# Editing a nanobody against a DUF4398 domain-containing protein

The target is a DUF4398 domain-containing protein from a Gemmatimonadaceae bacterium.

Target sequence: MPIPGLPEPSIRLALLALAAGLAACAGGNDPQKQLKTLQSWQASVSLTTDAVHRGWAPRRYGAQLRDRASAALNESRKAPPKAASPSALDELRRAERELAERIDTLGRAVAP

Starting nanobody, numbered sequentially: EVQLVESGGGLVQAGGSLRLSCVASGITLSPYALAWYRQPPGNERDWVATIDAFITGYADSVKGRFTVSRDNAKNTLYLQMNSLEPEDTATYYCWDYGNDIWGQGTLVTVSS

Backbone model:
């Protein structure tokens, strides 16, 4: 029997769009794999932020995900992609900025 | 019909081990945020463990003793519980946050 007082999530379909094959860290400097990894972090951070706001996930778990996502962002910024076109590099840097924003939002959700 | 079914609970002596399973039918387990919660007798539900695409998280009381994992080919979430203590006695529930589905629970009783 579920514990009373927990609201139900409403974002189920958005979760499935980003699940395709990105569970592991991609090989370094491939810009398309790097981008997909950043997008998967964006999804995980956003879902966890929503879950923490709704009281469905503990703030401690959200803080752990925030820290891991921040580390992944920092590694992405240090890893220049091999032979990336200017447009692919622009897309990567935009994804990094978006992830940074979502990490900040999660940081506020998990603050005491 | 869409459901999550927990199994593997039972009576075990302190120091023992159990592996809980949560099998999804009628739906594929979310690639993100799957969790185990437990409700000890006479108490509120407590978070136990969460697995998503990138990290696992554990409550302090179970860290180092419990391991959450998943097998996508079997559409199953697992909780391996080692070094069980009487305080681990509870009904254990699996939760698929992405699909907003809870299981019905499996009772674990740890005797001294």

All structures and effects on binding here are a model's plausible guesses, computed rather than measured.

## Round 1: Ile55Leu, Gly57Tyr and Tyr97Phe

The first baseline is the starting nanobody, which the model cannot place reliably, so its residues have no dependable contacts. Ile55Leu and Gly57Tyr alter its CDR2 loop, and Tyr97Phe removes a hydroxyl from CDR3. Together they are predicted to impair binding. The placement remains uncertain, and the edits are dropped.

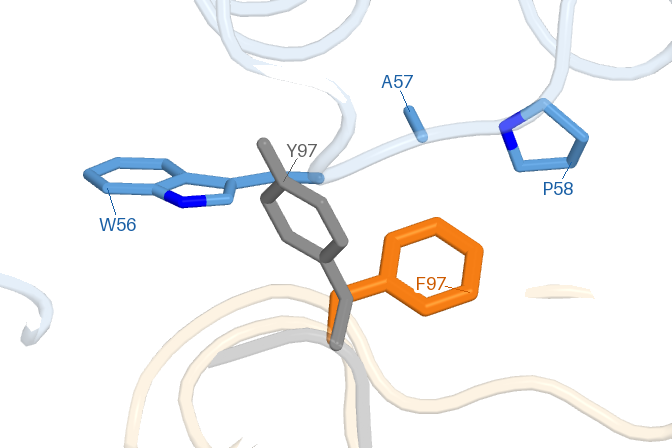
Tyr97Phe with target Trp56, Ala57 and Pro58, the old binder overlaid on the new pose (old side chain gray, new orange, target blue). Dashes in these pictures mark polar contacts in a single prediction; some don't hold up in repeat predictions, and the text doesn't count them.

## Round 2: Phe54Pro, Tyr97Arg and Asp100Glu

Proline replaces an aromatic residue in CDR2, while CDR3 gains a positive charge and a longer acid. The set is predicted to impair binding and is discarded. With no reliable pose, contacts cannot say why.

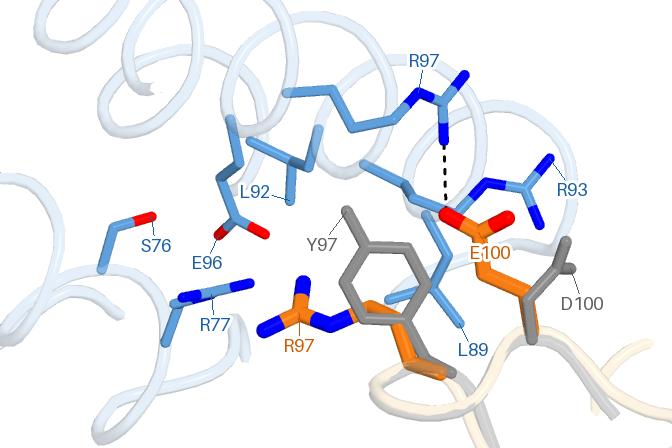
Tyr97Arg and Asp100Glu with target Arg77, Arg93, Glu96 and Arg97, the old binder overlaid on the new pose.

## Round 3: Ile55Gly

This edit strips a hydrophobic side chain from CDR2. It is predicted to impair binding, so Ile55 stays. Glycine may loosen the loop, though no trustworthy pose supports that idea.

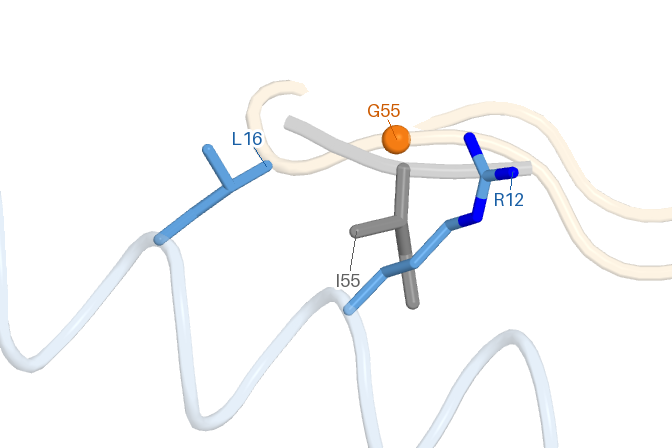
Ile55Gly with target Arg12 and Leu16, the old binder overlaid on the new pose.

## Round 4: Ala59Ser

A small side chain at the end of CDR2 gains a hydroxyl. Predicted binding is about the same, the placement is still unresolved, and the baseline keeps alanine.

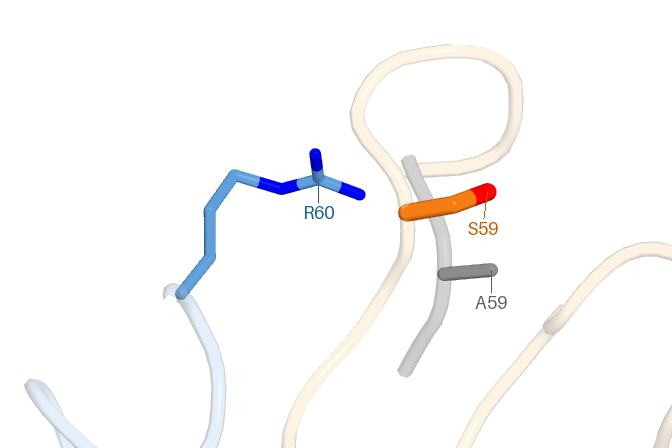
Ala59Ser with target Arg60.

## Round 5: Phe54Ile, Ile55Tyr and Asp100Asn

The aromatic ring moves one position along CDR2, and CDR3 loses a negative charge. The combination leaves predicted binding essentially unchanged and is not kept. Its effects could be small or could cancel out.

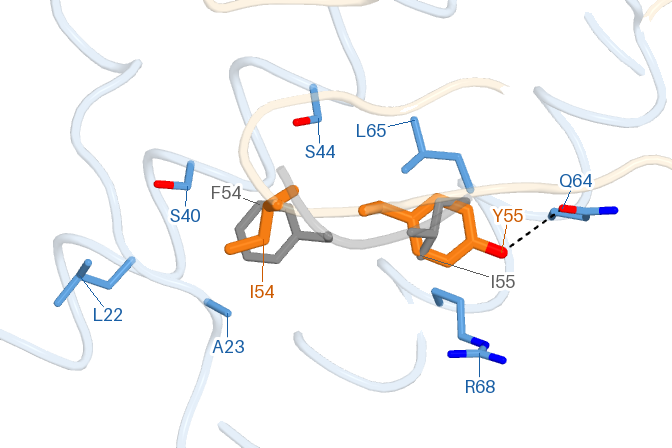
Ile55Tyr and Phe54Ile with target Ser40, Ser44, Gln64, Leu65 and Arg68.

## Round 6: Thr50Tyr

A large ring replaces the compact threonine at the start of CDR2. The edit is predicted to impair binding, and Thr50 remains. Crowding is possible, but the geometry is too uncertain to tell.

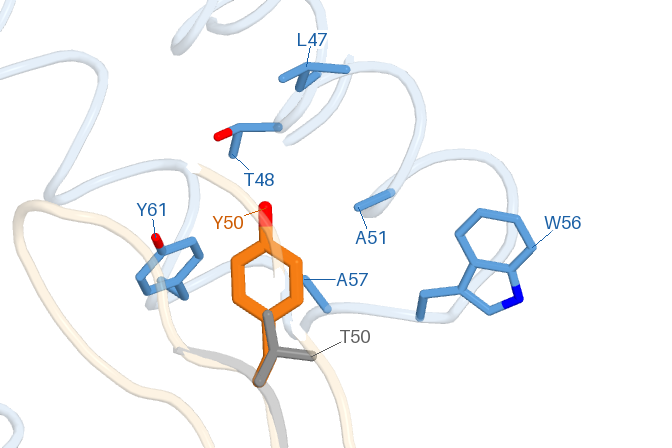
Thr50Tyr with target Leu47, Thr48, Ala51, Trp56 and Tyr61, the old binder overlaid on the new pose.

## Round 7: Phe54Pro, Tyr58Arg and Tyr97Ile

Aromatic residues in CDR2 and CDR3 give way to proline, arginine and isoleucine. This trio is predicted to impair binding and is set aside. No clear pose emerges, and no single edit can be blamed.

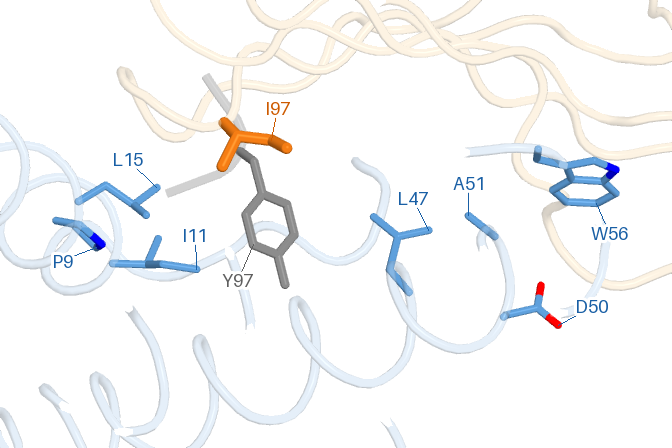
Tyr97Ile with target Leu47, Asp50, Ala51 and Trp56.

## Round 8: Gly98Pro

In CDR3, the most flexible residue is exchanged for the most constrained. Predicted binding hardly moves and the nanobody still lacks a settled position, so Gly98 stays.

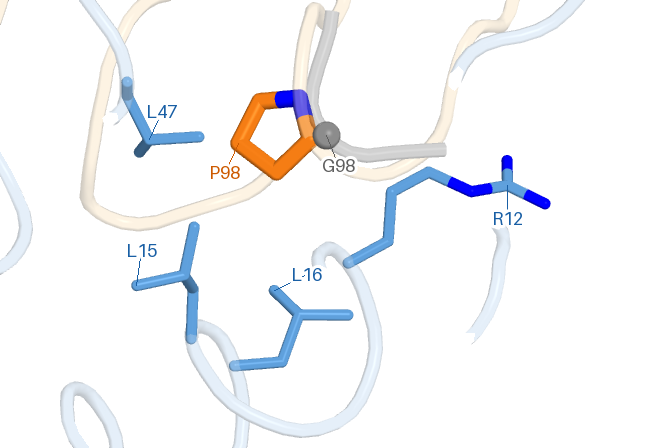
Gly98Pro with target Arg12, Leu15, Leu16 and Leu47.

## Round 9: Asp52Ser

A CDR2 carboxylate becomes a smaller, neutral hydroxyl. Losing the acid is predicted to impair binding, for reasons the uncertain pose cannot reveal. Asp52 is retained.

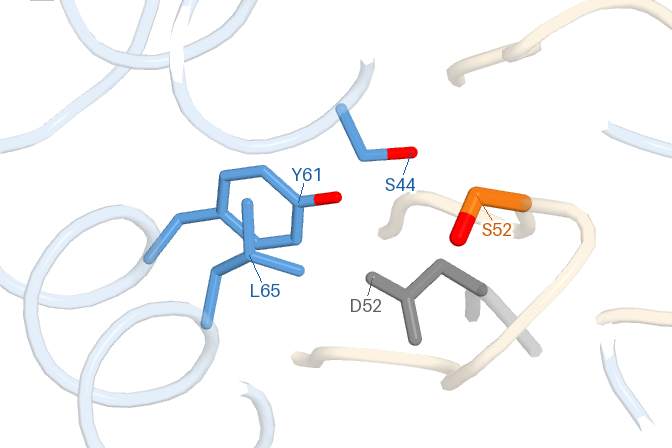
Asp52Ser with target Ser44, Tyr61 and Leu65.

## Round 10: Asp100Met

A flexible, hydrophobic side chain replaces an acid in CDR3. There is no appreciable change in predicted binding and still no dependable pose. The starting sequence remains the baseline.

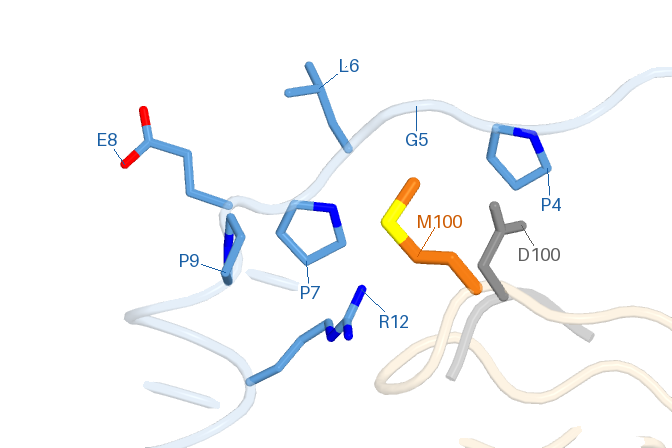
Asp100Met with target Pro4, Leu6, Pro7, Glu8, Pro9 and Arg12.

## Round 11: Ala33His, Ile55Leu and Asp100Lys

These edits add an imidazole ring to CDR1, move a branch point in a CDR2 side chain and reverse a charge in CDR3. None of the old residues has reliable contacts. Together, the edits are predicted to improve binding greatly, and all three enter the baseline.

A credible interface now appears. The nanobody's His33 rests against target Thr48, Ala51 and Tyr61. Its Leu55 lies against target Tyr61, Gln64, Leu65 and Arg68, with a hydrogen bond to Tyr61 involving the backbone. Lys100 only grazes target Asp50.

Histidine plausibly fills space that alanine cannot reach, leucine suits a partly hydrophobic helical surface, and lysine is a more natural neighbour for an acid. The credit cannot be divided, however. Ile55Leu was also part of the discarded set in round 1, so it does not guarantee a gain.

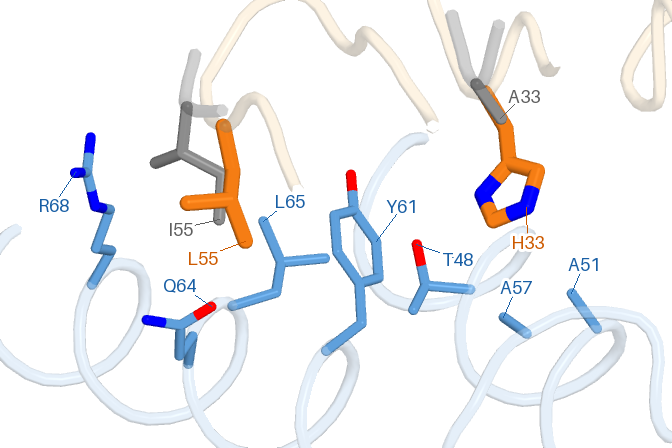
Ile55Leu and Ala33His with target Thr48, Ala51, Tyr61, Gln64, Leu65 and Arg68.

## Round 12: Tyr97Phe

In the new baseline, CDR3 Tyr97 sits against target Leu47, Asp50, Ala51 and Trp56, and hydrogen-bonds to Asp50. Removing its hydroxyl is predicted to improve binding, and Phe97 is carried forward.

The ring keeps the same neighbours but gives up the hydrogen bond, and the pose shifts. The nanobody's His33 gains a hydrogen bond to target Thr48 and its Trp95 meets target Trp56, although Lys100 comes near the like-charged target Arg54. A plain ring may settle more comfortably into this largely nonpolar patch. Context seems to matter, since the same edit had different companions and no such benefit in round 1.

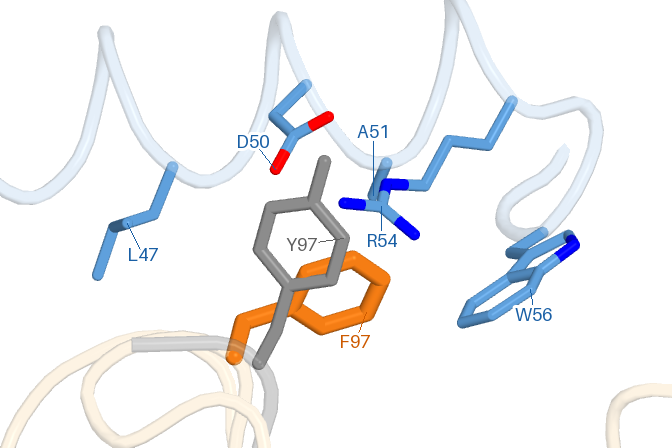
Tyr97Phe with target Leu47, Asp50, Ala51, Arg54 and Trp56, the old binder overlaid on the new pose.

## Round 13: Phe97Leu

Phe97 covers target Leu47, Asp50, Ala51 and Trp56, and leucine offers a smaller, nonaromatic hydrophobe in its place. The swap is predicted to impair binding, so phenylalanine stays.

Leu97 no longer reaches Asp50. As the pose shifts, the nanobody's His33 loses its hydrogen bond to target Thr48, and its Trp102 leaves target Trp56. Hydrophobicity alone appears insufficient: a broad, flat ring may be what holds the surrounding contacts in register.

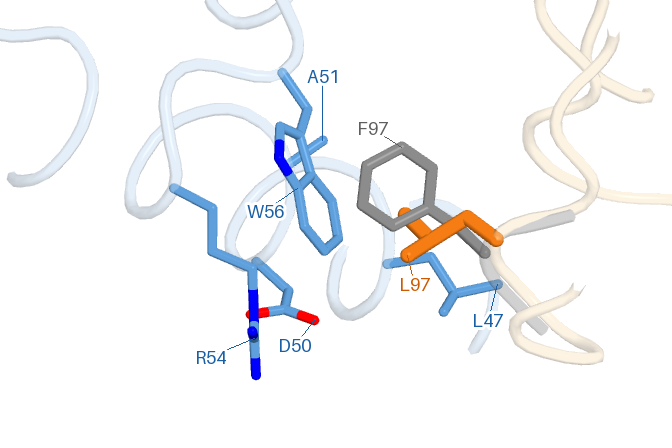
Phe97Leu with target Leu47, Asp50, Ala51, Arg54 and Trp56.

## Round 14: Phe54Trp

CDR2 Phe54 leans on target Ser40, Trp41 and Ser44, and has a backbone hydrogen bond with Arg68. Enlarging the ring makes little difference to predicted binding, and the baseline keeps Phe54.

Trp54 preserves the bond to Arg68 and the packing against Ser40 and Trp41. It adds contact with target Thr37 and a hydrogen bond to Ser40, but leaves Ser44. The gains and the loss may roughly balance, suggesting room for either ring.

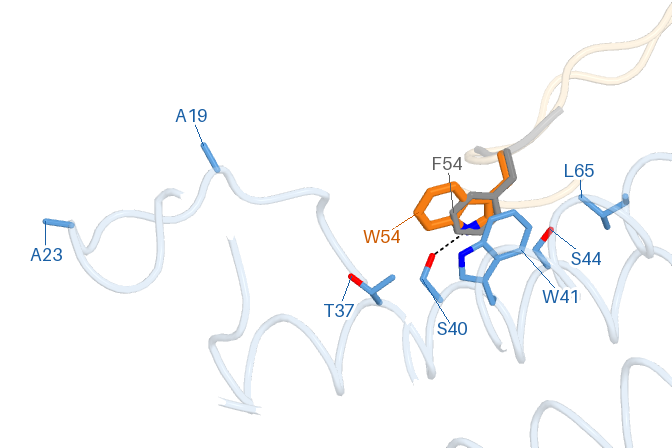
Phe54Trp with target Thr37, Ser40, Trp41 and Ser44.

## Round 15: Tyr32Arg

CDR1 Tyr32 lies along target Ser40, Ala43 and Ser44, making a hydrogen bond to Ser40. Arginine here is predicted to impair binding severely and is rejected.

Arg32 keeps those contacts and even reaches target Leu47, but the pose shifts. The neighbouring His33 moves off target Thr48, Ala51 and Tyr61 and onto Ser44 and Leu47. The cost probably comes from this displacement, and perhaps from placing a charge against an uncharged patch. An edit can preserve its own contacts while disrupting those next door.

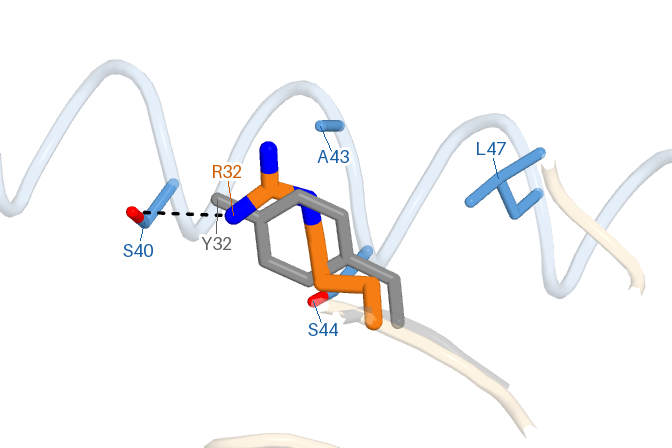
Tyr32Arg with target Ser40, Ala43, Ser44 and Leu47, the old binder overlaid on the new pose.

## Round 16: Trp95Phe

The nanobody's Trp95, at the base of CDR3, touches target Trp56. Trimming it to a single ring is predicted to improve binding, and Phe95 joins the baseline.

Phe95 meets the same target residue in a shifted pose, so the contacts do not explain the gain. Perhaps the smaller ring lets the target's tryptophan nestle more easily among the nanobody's aromatic residues.

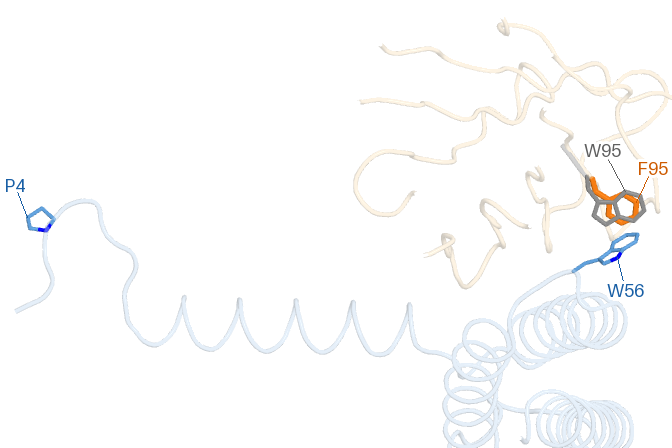
Trp95Phe with target Pro4 and Trp56.

## Round 17: Tyr32Gly

This edit removes the CDR1 side chain that hydrogen-bonds to target Ser40 and covers Ser40, Ala43 and Ser44. Glycine is predicted to impair binding, so Tyr32 remains.

Gly32 loses those contacts and merely brushes target Leu47. The nanobody's His33 also picks up Leu47 and parts from target Tyr61. Since arginine disturbs His33 too, tyrosine probably both covers the helix and helps position its neighbour.

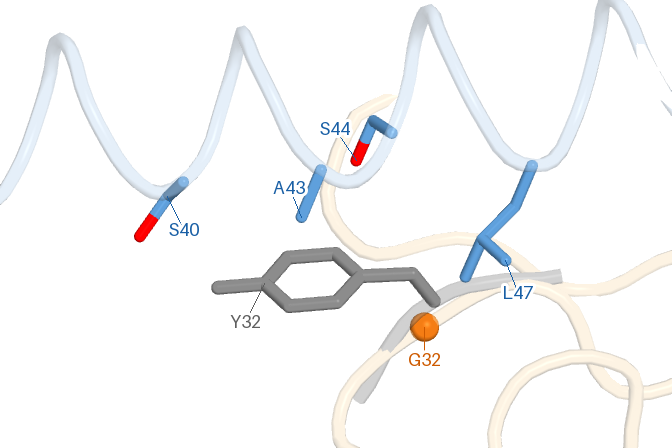
Tyr32Gly with target Ser40, Ala43, Ser44 and Leu47.

## The final design

The best design is the baseline from round 16, carrying Ala33His, Ile55Leu, Trp95Phe, Tyr97Phe and Asp100Lys. It is predicted to bind far better than the starting nanobody, and its interface is modelled with confidence.

Final sequence: EVQLVESGGGLVQAGGSLRLSCVASGITLSPYHLAWYRQPPGNERDWVATIDAFLTGYADSVKGRFTVSRDNAKNTLYLQMNSLEPEDTATYYCFDFGNKIWGQGTLVTVSS

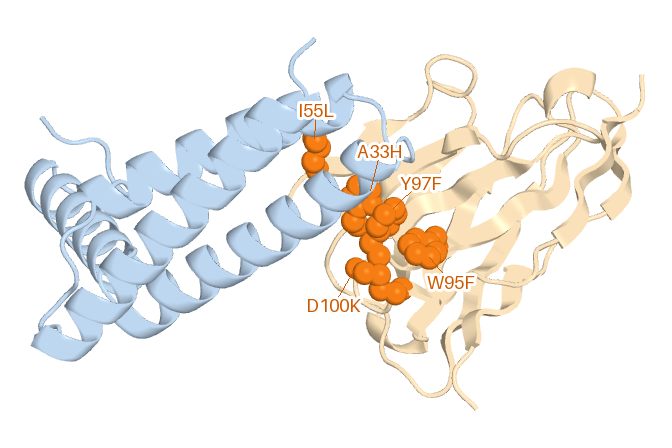
The whole final complex, with the target pale blue, the binder pale orange and side chains that differ from the start as orange spheres.

## What this target wants from a binder

The predictions favor aromatic packing around the target's loop residue Trp56. The nanobody surrounds it with Phe95, Phe97 and framework Tyr37 and Trp102, with Tyr37 also hydrogen-bonding to its backbone. Framework Trp47 covers nearby target Pro58. Phenylalanine is preferred to tryptophan at binder position 95, and to tyrosine or leucine at 97.

Along the target's helix from Ser40 to Ala51, the predictions favor rings that can also form hydrogen bonds: binder Tyr32 to target Ser40, and His33 to Thr48. Binder Asp52 bonds to target Ser44, while either phenylalanine or tryptophan at 54 covers target Trp41. Lys100 ends up in a salt bridge with target Asp50.

On the helix bearing target Tyr61, Gln64, Leu65 and Arg68, the modelled interface uses a hydrophobic Leu55, a compact Thr50 and backbone hydrogen bonds at binder positions 54 and 55. His33, Leu55 and Lys100 are supported as a group, with their separate contributions unknown.

The predictions argue against arginine or glycine at binder position 32, leucine at 97, and edits that pull His33 away from target Thr48 and Tyr61. More tentatively, because they were tried without a reliable pose, Thr50Tyr, Asp52Ser and Ile55Gly are also disfavored.